# Fitting a minibinder to an HD domain-containing protein

The binder covers a mostly helical surface on an HD domain-containing protein from Bacillota. Leucine, isoleucine, methionine and aromatic side chains form nonpolar patches there, interspersed with acidic residues. The binder is a 67-residue miniprotein that lays two helices and their connecting loop across this surface.

Target sequence: MPLDIPTFEKNLDHELMEENLLYNWVDSLPEEYAVEMRELYEEMAERKTVESQIYKAIDGLEALIQHNMSDLSTWIPKEFELNLTYADDKVAFSDYLKSLRQAIREDTIQKIDEAK

Starting binder: MSRRALYRRAALISIFIRPHLGIKTKRRLERTGLSPKQKRPVIPVLPPLYAAARGLLFQLAEKRARS

Every structure and binding effect here, however reasonable it looks, is computed rather than measured. Each round makes one or two swaps in the template, meaning the best binder design so far, and is judged against it.

## Round 1

Q: What does Arg40Lys/Val42Leu do in the binder's loop?

A: The pair is predicted to destabilize the complex greatly. In the template, Arg40 rests on target Ser70, and Val42 on target Gln66 and Met69. Both swaps preserve side-chain character, yet the variant has no reliable placement, and this round cannot separate their effects. Neither is kept.

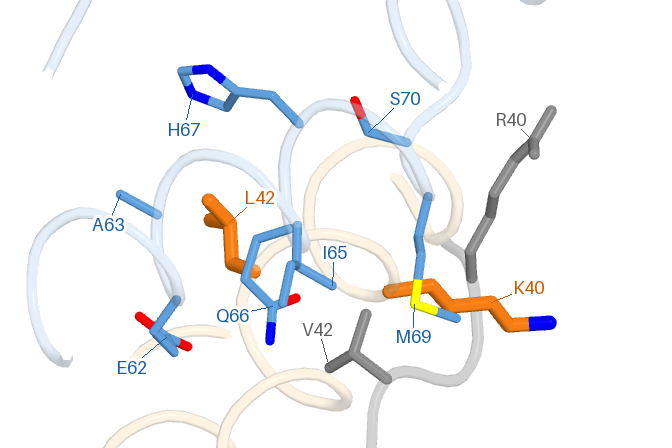
Arg40Lys/Val42Leu is overlaid on the earlier pose near target Gln66, Met69 and Ser70, with old side chains gray, new ones orange and target residues blue. Here and below, any dashes link polar atoms that lie close in one sampled model; a bond that most other predictions lack is treated as absent in the text.

## Round 2

Q: How does Arg9Asn/Ala52Ile, one swap in each helix, fare?

A: Strong destabilization is predicted, so the template stands. Arg9 forms salt bridges with target Glu43 and Glu51, while Ala52 sits against target Tyr96. The variant's position is uncertain. Lost charge at 9, added bulk at 52, or both could be responsible.

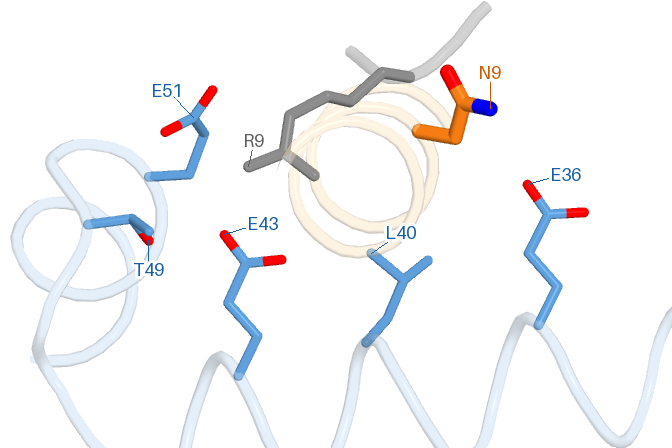
Arg9Asn is laid onto the earlier pose beside target Glu43 and Glu51.

## Round 3

Q: What about Arg9Met alone?

A: This swap is predicted to destabilize the complex severely and is dropped. Methionine is long and flexible but neutral, so it cannot replace the salt bridges to target Glu43 and Glu51. No dependable bound arrangement emerges, suggesting that position 9 needs its positive charge.

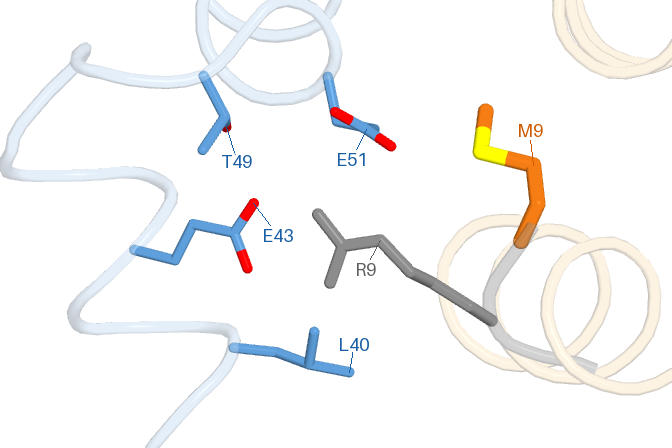
Arg9Met is superimposed on the earlier pose near target Leu40, Glu43 and Glu51.

## Round 4

Q: What follows from Ile13Trp in the first helix?

A: Tryptophan is predicted to stabilize the complex, and it enters the template. It retains isoleucine's contacts with target Leu40, Met44 and Glu51 and also reaches Glu43 and Ser52. The broad ring probably covers this patch more fully. Elsewhere the packing shifts: binder Ile15 meets target Met37, for example, while binder Leu49 leaves target Ile58 and Leu61.

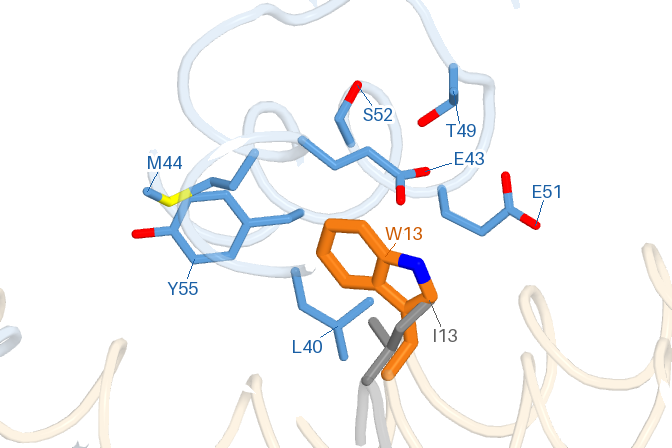
Ile13Trp appears among target Leu40, Glu43, Met44, Glu51 and Ser52.

## Round 5

Q: How does the same position respond to Trp13Ser?

A: The complex is predicted to be much less stable, so Trp13 stays. Small, polar serine cannot span the surface from target Leu40 to Ser52 as the ring does. That lost packing likely explains why the variant cannot be placed with confidence.

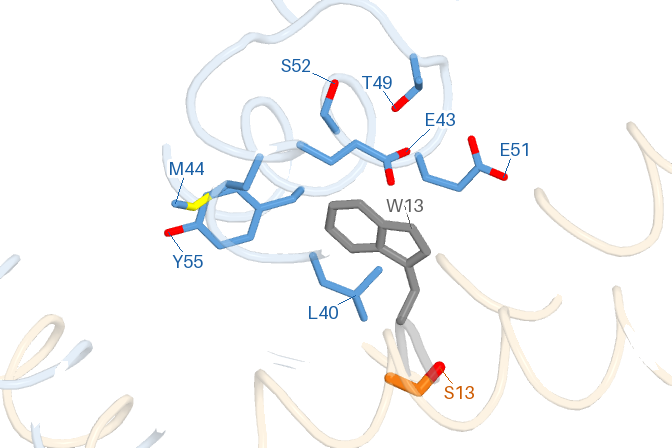
Trp13Ser is overlaid on the earlier pose by target Leu40, Met44 and Glu51.

## Round 6

Q: What is the effect of Leu12Asn/Arg27Leu in the first helix?

A: Predicted stability is about the same, and the pair is not adopted. Leu12 only grazes the target, whereas Asn12 hydrogen-bonds to target Glu36. Leu27 keeps arginine's packing on target Glu18 and Leu21 and adds Met17. Additional contacts evidently need not bring a net gain.

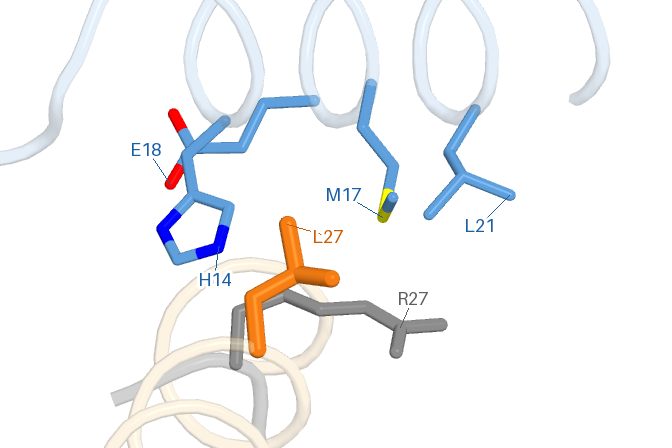
Arg27Leu is shown with target Met17, Glu18 and Leu21.

## Round 7

Q: What happens with Trp13Leu/Val45Lys, in the first helix and the loop?

A: Together they are predicted to destabilize the complex sharply, and both are discarded. Leucine offers less surface than tryptophan to the patch around target Met44, while lysine puts a charge where Val45 touched nonpolar target Ile65. Either could matter, and there is no trustworthy structure to decide between them.

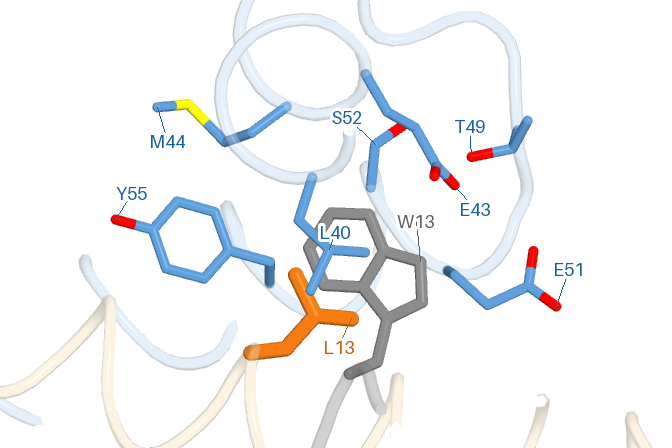
Trp13Leu is drawn with target Leu40, Met44 and Glu51.

## Round 8

Q: What does Arg40Lys do by itself?

A: It is predicted to leave stability essentially unchanged, and Arg40 remains. Either side chain only brushes target Ser70. This points toward Val42Leu, or the combination, as the trouble in round 1, although the template has changed since then.

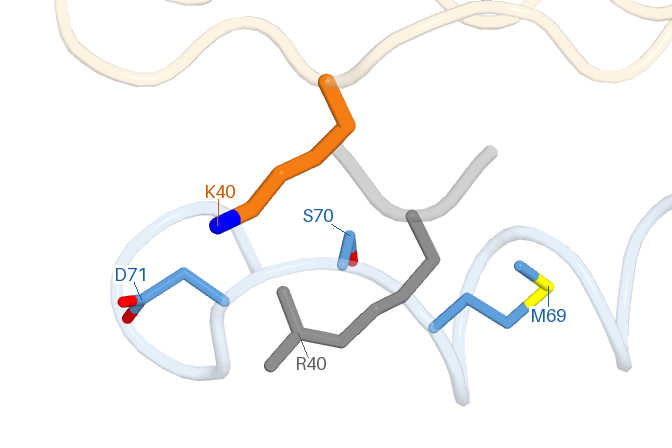
Arg40Lys is seen near target Met69, Ser70 and Asp71, with the old binder laid onto the new pose.

## Round 9

Q: How does Leu56Arg in the second helix turn out?

A: A large destabilization is predicted, and the swap is rejected. Leu56 nestles against target Ile54, Tyr96 and Leu97, whereas the arginine variant finds no convincing fit. Its long, positively charged side chain may be hard to accommodate among these hydrophobic residues.

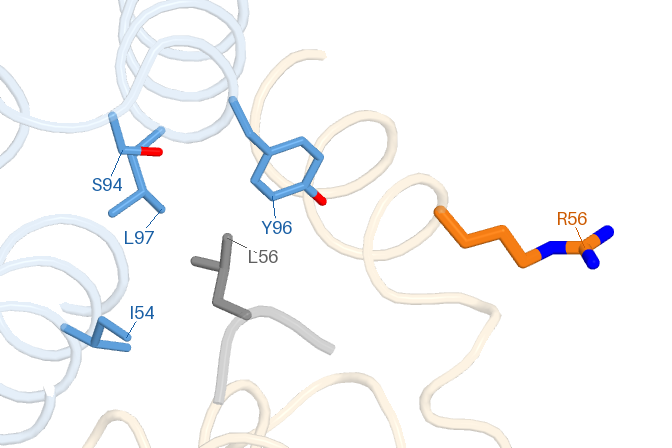
Leu56Arg is set onto the earlier pose beside target Ile54, Tyr96 and Leu97.

## Round 10

Q: And Leu60Lys, one turn farther along?

A: Lysine is predicted to destabilize the complex greatly, so leucine stays. Leu60 lies against target Val50 and Glu51. Although lysine could in principle pair with that glutamate, no reliable binding geometry results. Nonpolar packing seems to be what this position supplies.

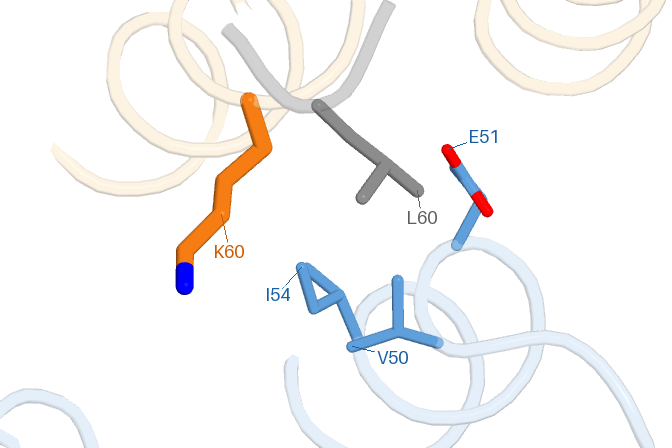
Leu60Lys is pictured with target Val50, Glu51 and Ile54.

## Round 11

Q: What comes of Leu34Glu, late in the first helix?

A: Predicted stability falls steeply, and the template is retained. Leu34 has no consistent contact with the target and the variant's placement is unresolved, so contacts do not explain this result. The leucine might support the binder's own fold.

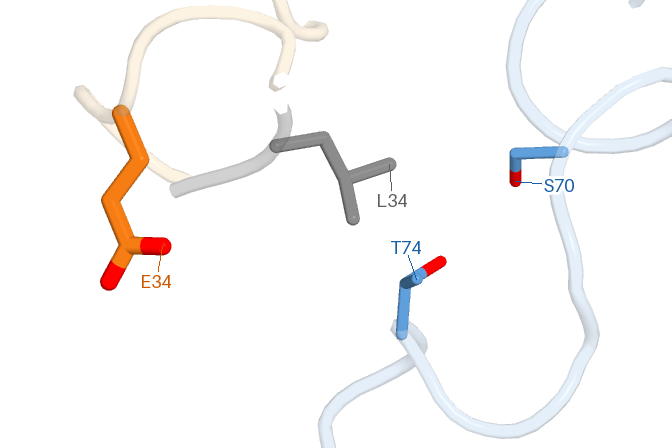
Leu34Glu is overlaid on the earlier pose, with target Ser70 and Thr74 drawn.

## Round 12

Q: What does Arg64Tyr do near the binder's C-terminus?

A: It is predicted to destabilize the complex heavily and is set aside. Arg64 makes a salt bridge with target Glu51, which neutral tyrosine cannot reproduce. The variant has no well-defined position on the target, hinting that this charge pair helps secure the second helix.

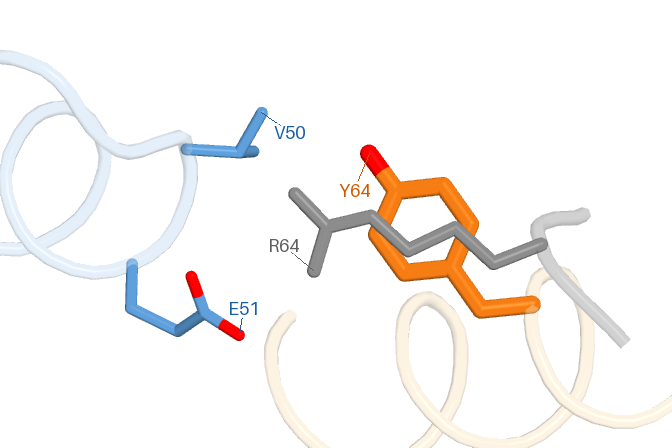
Arg64Tyr is displayed with target Val50 and Glu51.

## Round 13

Q: How does Pro19Val, within the first helix, affect the complex?

A: Valine is predicted to stabilize it and is carried forward. Both residues lean on target Trp25, but valine restores the backbone hydrogen-bond donor that proline lacks, perhaps allowing a more regular helix. Among other shifts, binder Leu12 and Ile15 gain packing on target Glu36 and Trp25 respectively, while binder Lys24 loses its salt bridge to target Glu18.

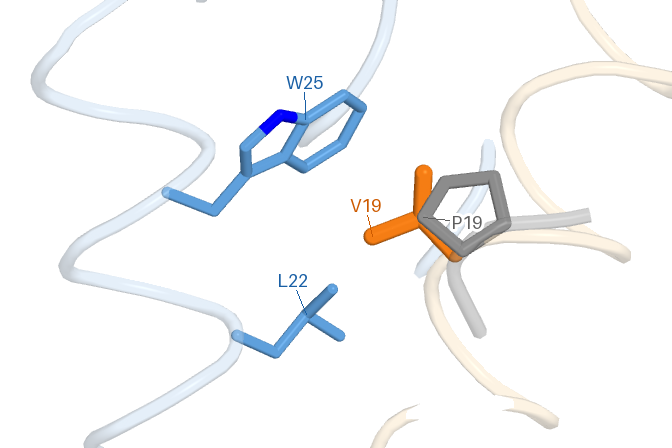
Pro19Val is shown beside target Leu22 and Trp25.

## Round 14

Q: What results from the charge reversal Arg31Glu in the first helix?

A: Little change in stability is predicted, and Arg31 is kept. Arginine rests against target His14, which glutamate scarcely reaches, and binder Val45 loses contact with target Ile65 and Met69. These contacts appear to contribute little.

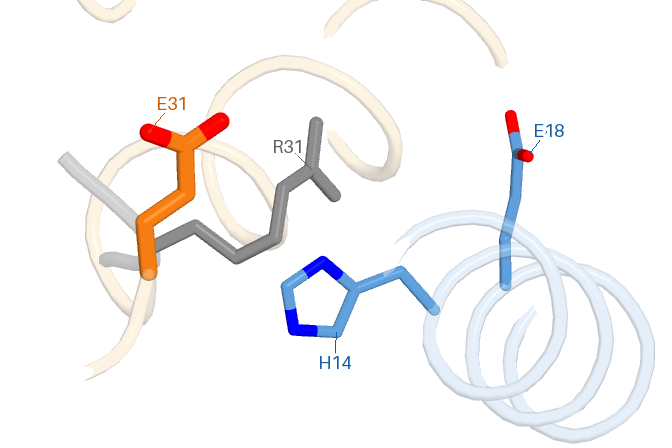
Arg31Glu appears with target His14 and Glu18.

## Round 15

Q: How does Leu46Ile in the loop compare?

A: It is predicted neither to stabilize nor to destabilize the complex appreciably, so Leu46 stays. Leucine touches target Glu62, while isoleucine meets target Ile65. Meanwhile binder Val45 slips away from target Ile65 and Met69, in what looks like an even trade.

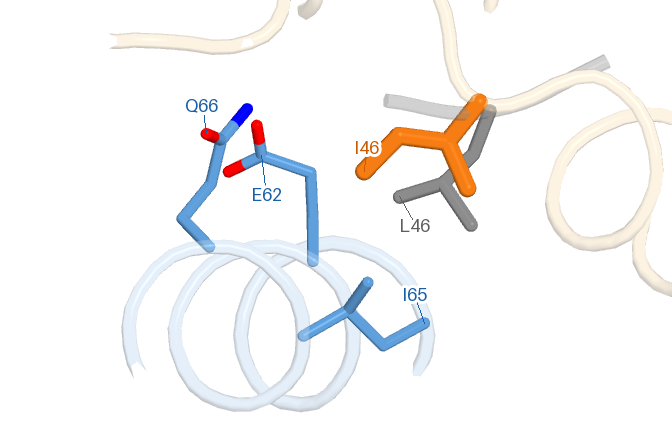
Leu46Ile is drawn near target Glu62, Ile65 and Gln66.

## Round 16

Q: What happens with Phe16Ala/His20Arg, on neighboring turns of the first helix?

A: The pair is predicted to stabilize the complex, and both swaps join the template. Phe16 contacted target Met37, Leu40, Tyr41 and Met44. Ala16 keeps only Tyr41, adding a backbone hydrogen bond to it. Arg20 retains histidine's packing on target Leu22 and Tyr55 but loses the Tyr41 contact and the hydrogen bond to Tyr55.

These contacts alone do not explain the gain. Alanine may let the helix settle more comfortably, and arginine may suit the acidic target, but neither swap can be credited separately.

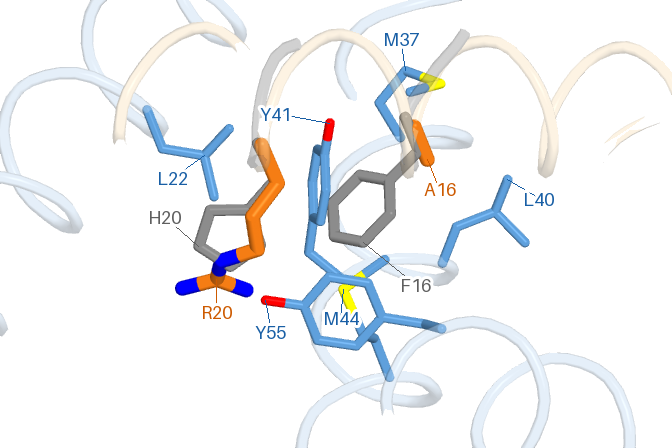
Phe16Ala/His20Arg is shown among target Leu22, Met37, Tyr41, Met44 and Tyr55.

## Round 17

Q: What does Leu56Glu do in the second helix?

A: The complex is predicted to be about as stable as before, and Leu56 remains. Glutamate preserves packing on target Ile54 and Leu97, gives up Tyr96 and hydrogen-bonds to Ser94. That bond may offset the lost packing. Arginine's result in round 9 therefore probably reflects its size or positive sign, since a charged residue can be tolerated here.

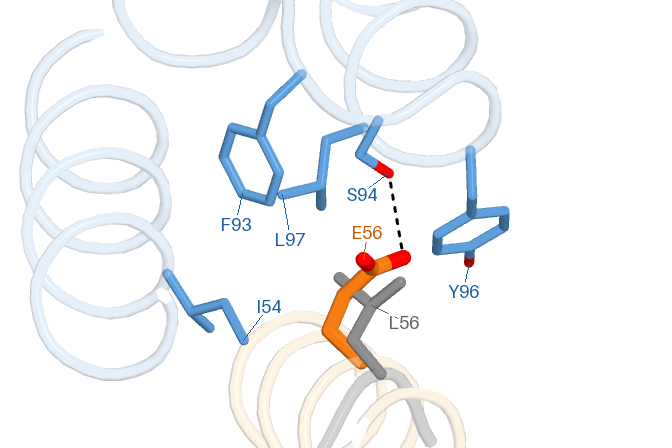
Leu56Glu is pictured with target Ile54, Ser94, Tyr96 and Leu97.

## The resulting design

The best design is the template from round 16, carrying Ile13Trp/Phe16Ala/Pro19Val/His20Arg. It is predicted to form a far more stable complex than the starting binder, and its interface is modelled with confidence.

Final binder: MSRRALYRRAALWSIAIRVRLGIKTKRRLERTGLSPKQKRPVIPVLPPLYAAARGLLFQLAEKRARS

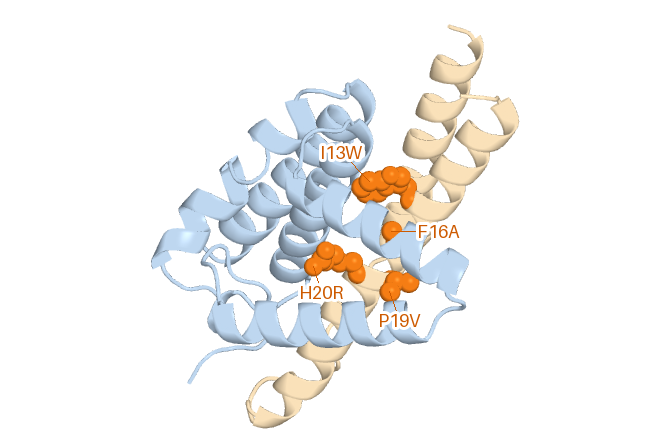
The whole final complex shows the target in pale blue and the binder in pale orange, with side chains that differ from the start as orange spheres.

## What this target wants from a binder

On the first helix, the predictions favor a large aromatic side chain at position 13, with tryptophan covering the patch around target Leu40 and Met44. They prefer valine to proline at 19, against target Trp25, and favor Ala16 and Arg20 as a pair, by target Tyr41 and Tyr55.

They also favor positive charge at binder positions 9 and 64, where both arginines pair with target Glu51 and Arg9 also reaches target Glu43. On the second helix, Leu60 supplies nonpolar packing by target Val50, while position 56 accepts leucine or glutamate against target Ile54 and Leu97. Binder positions 12, 27, 31, 40 and 46 appear more forgiving, at least in the rounds where predicted stability held steady.

The changes to avoid, by these predictions, are neutral replacements for Arg9 or Arg64, shrinking Trp13, arginine at 56, lysine at 60 and glutamate at 34, even though that last position has no steady target contact. Val42Leu, Val45Lys and Ala52Ile remain suspect, but each was tried only alongside another swap.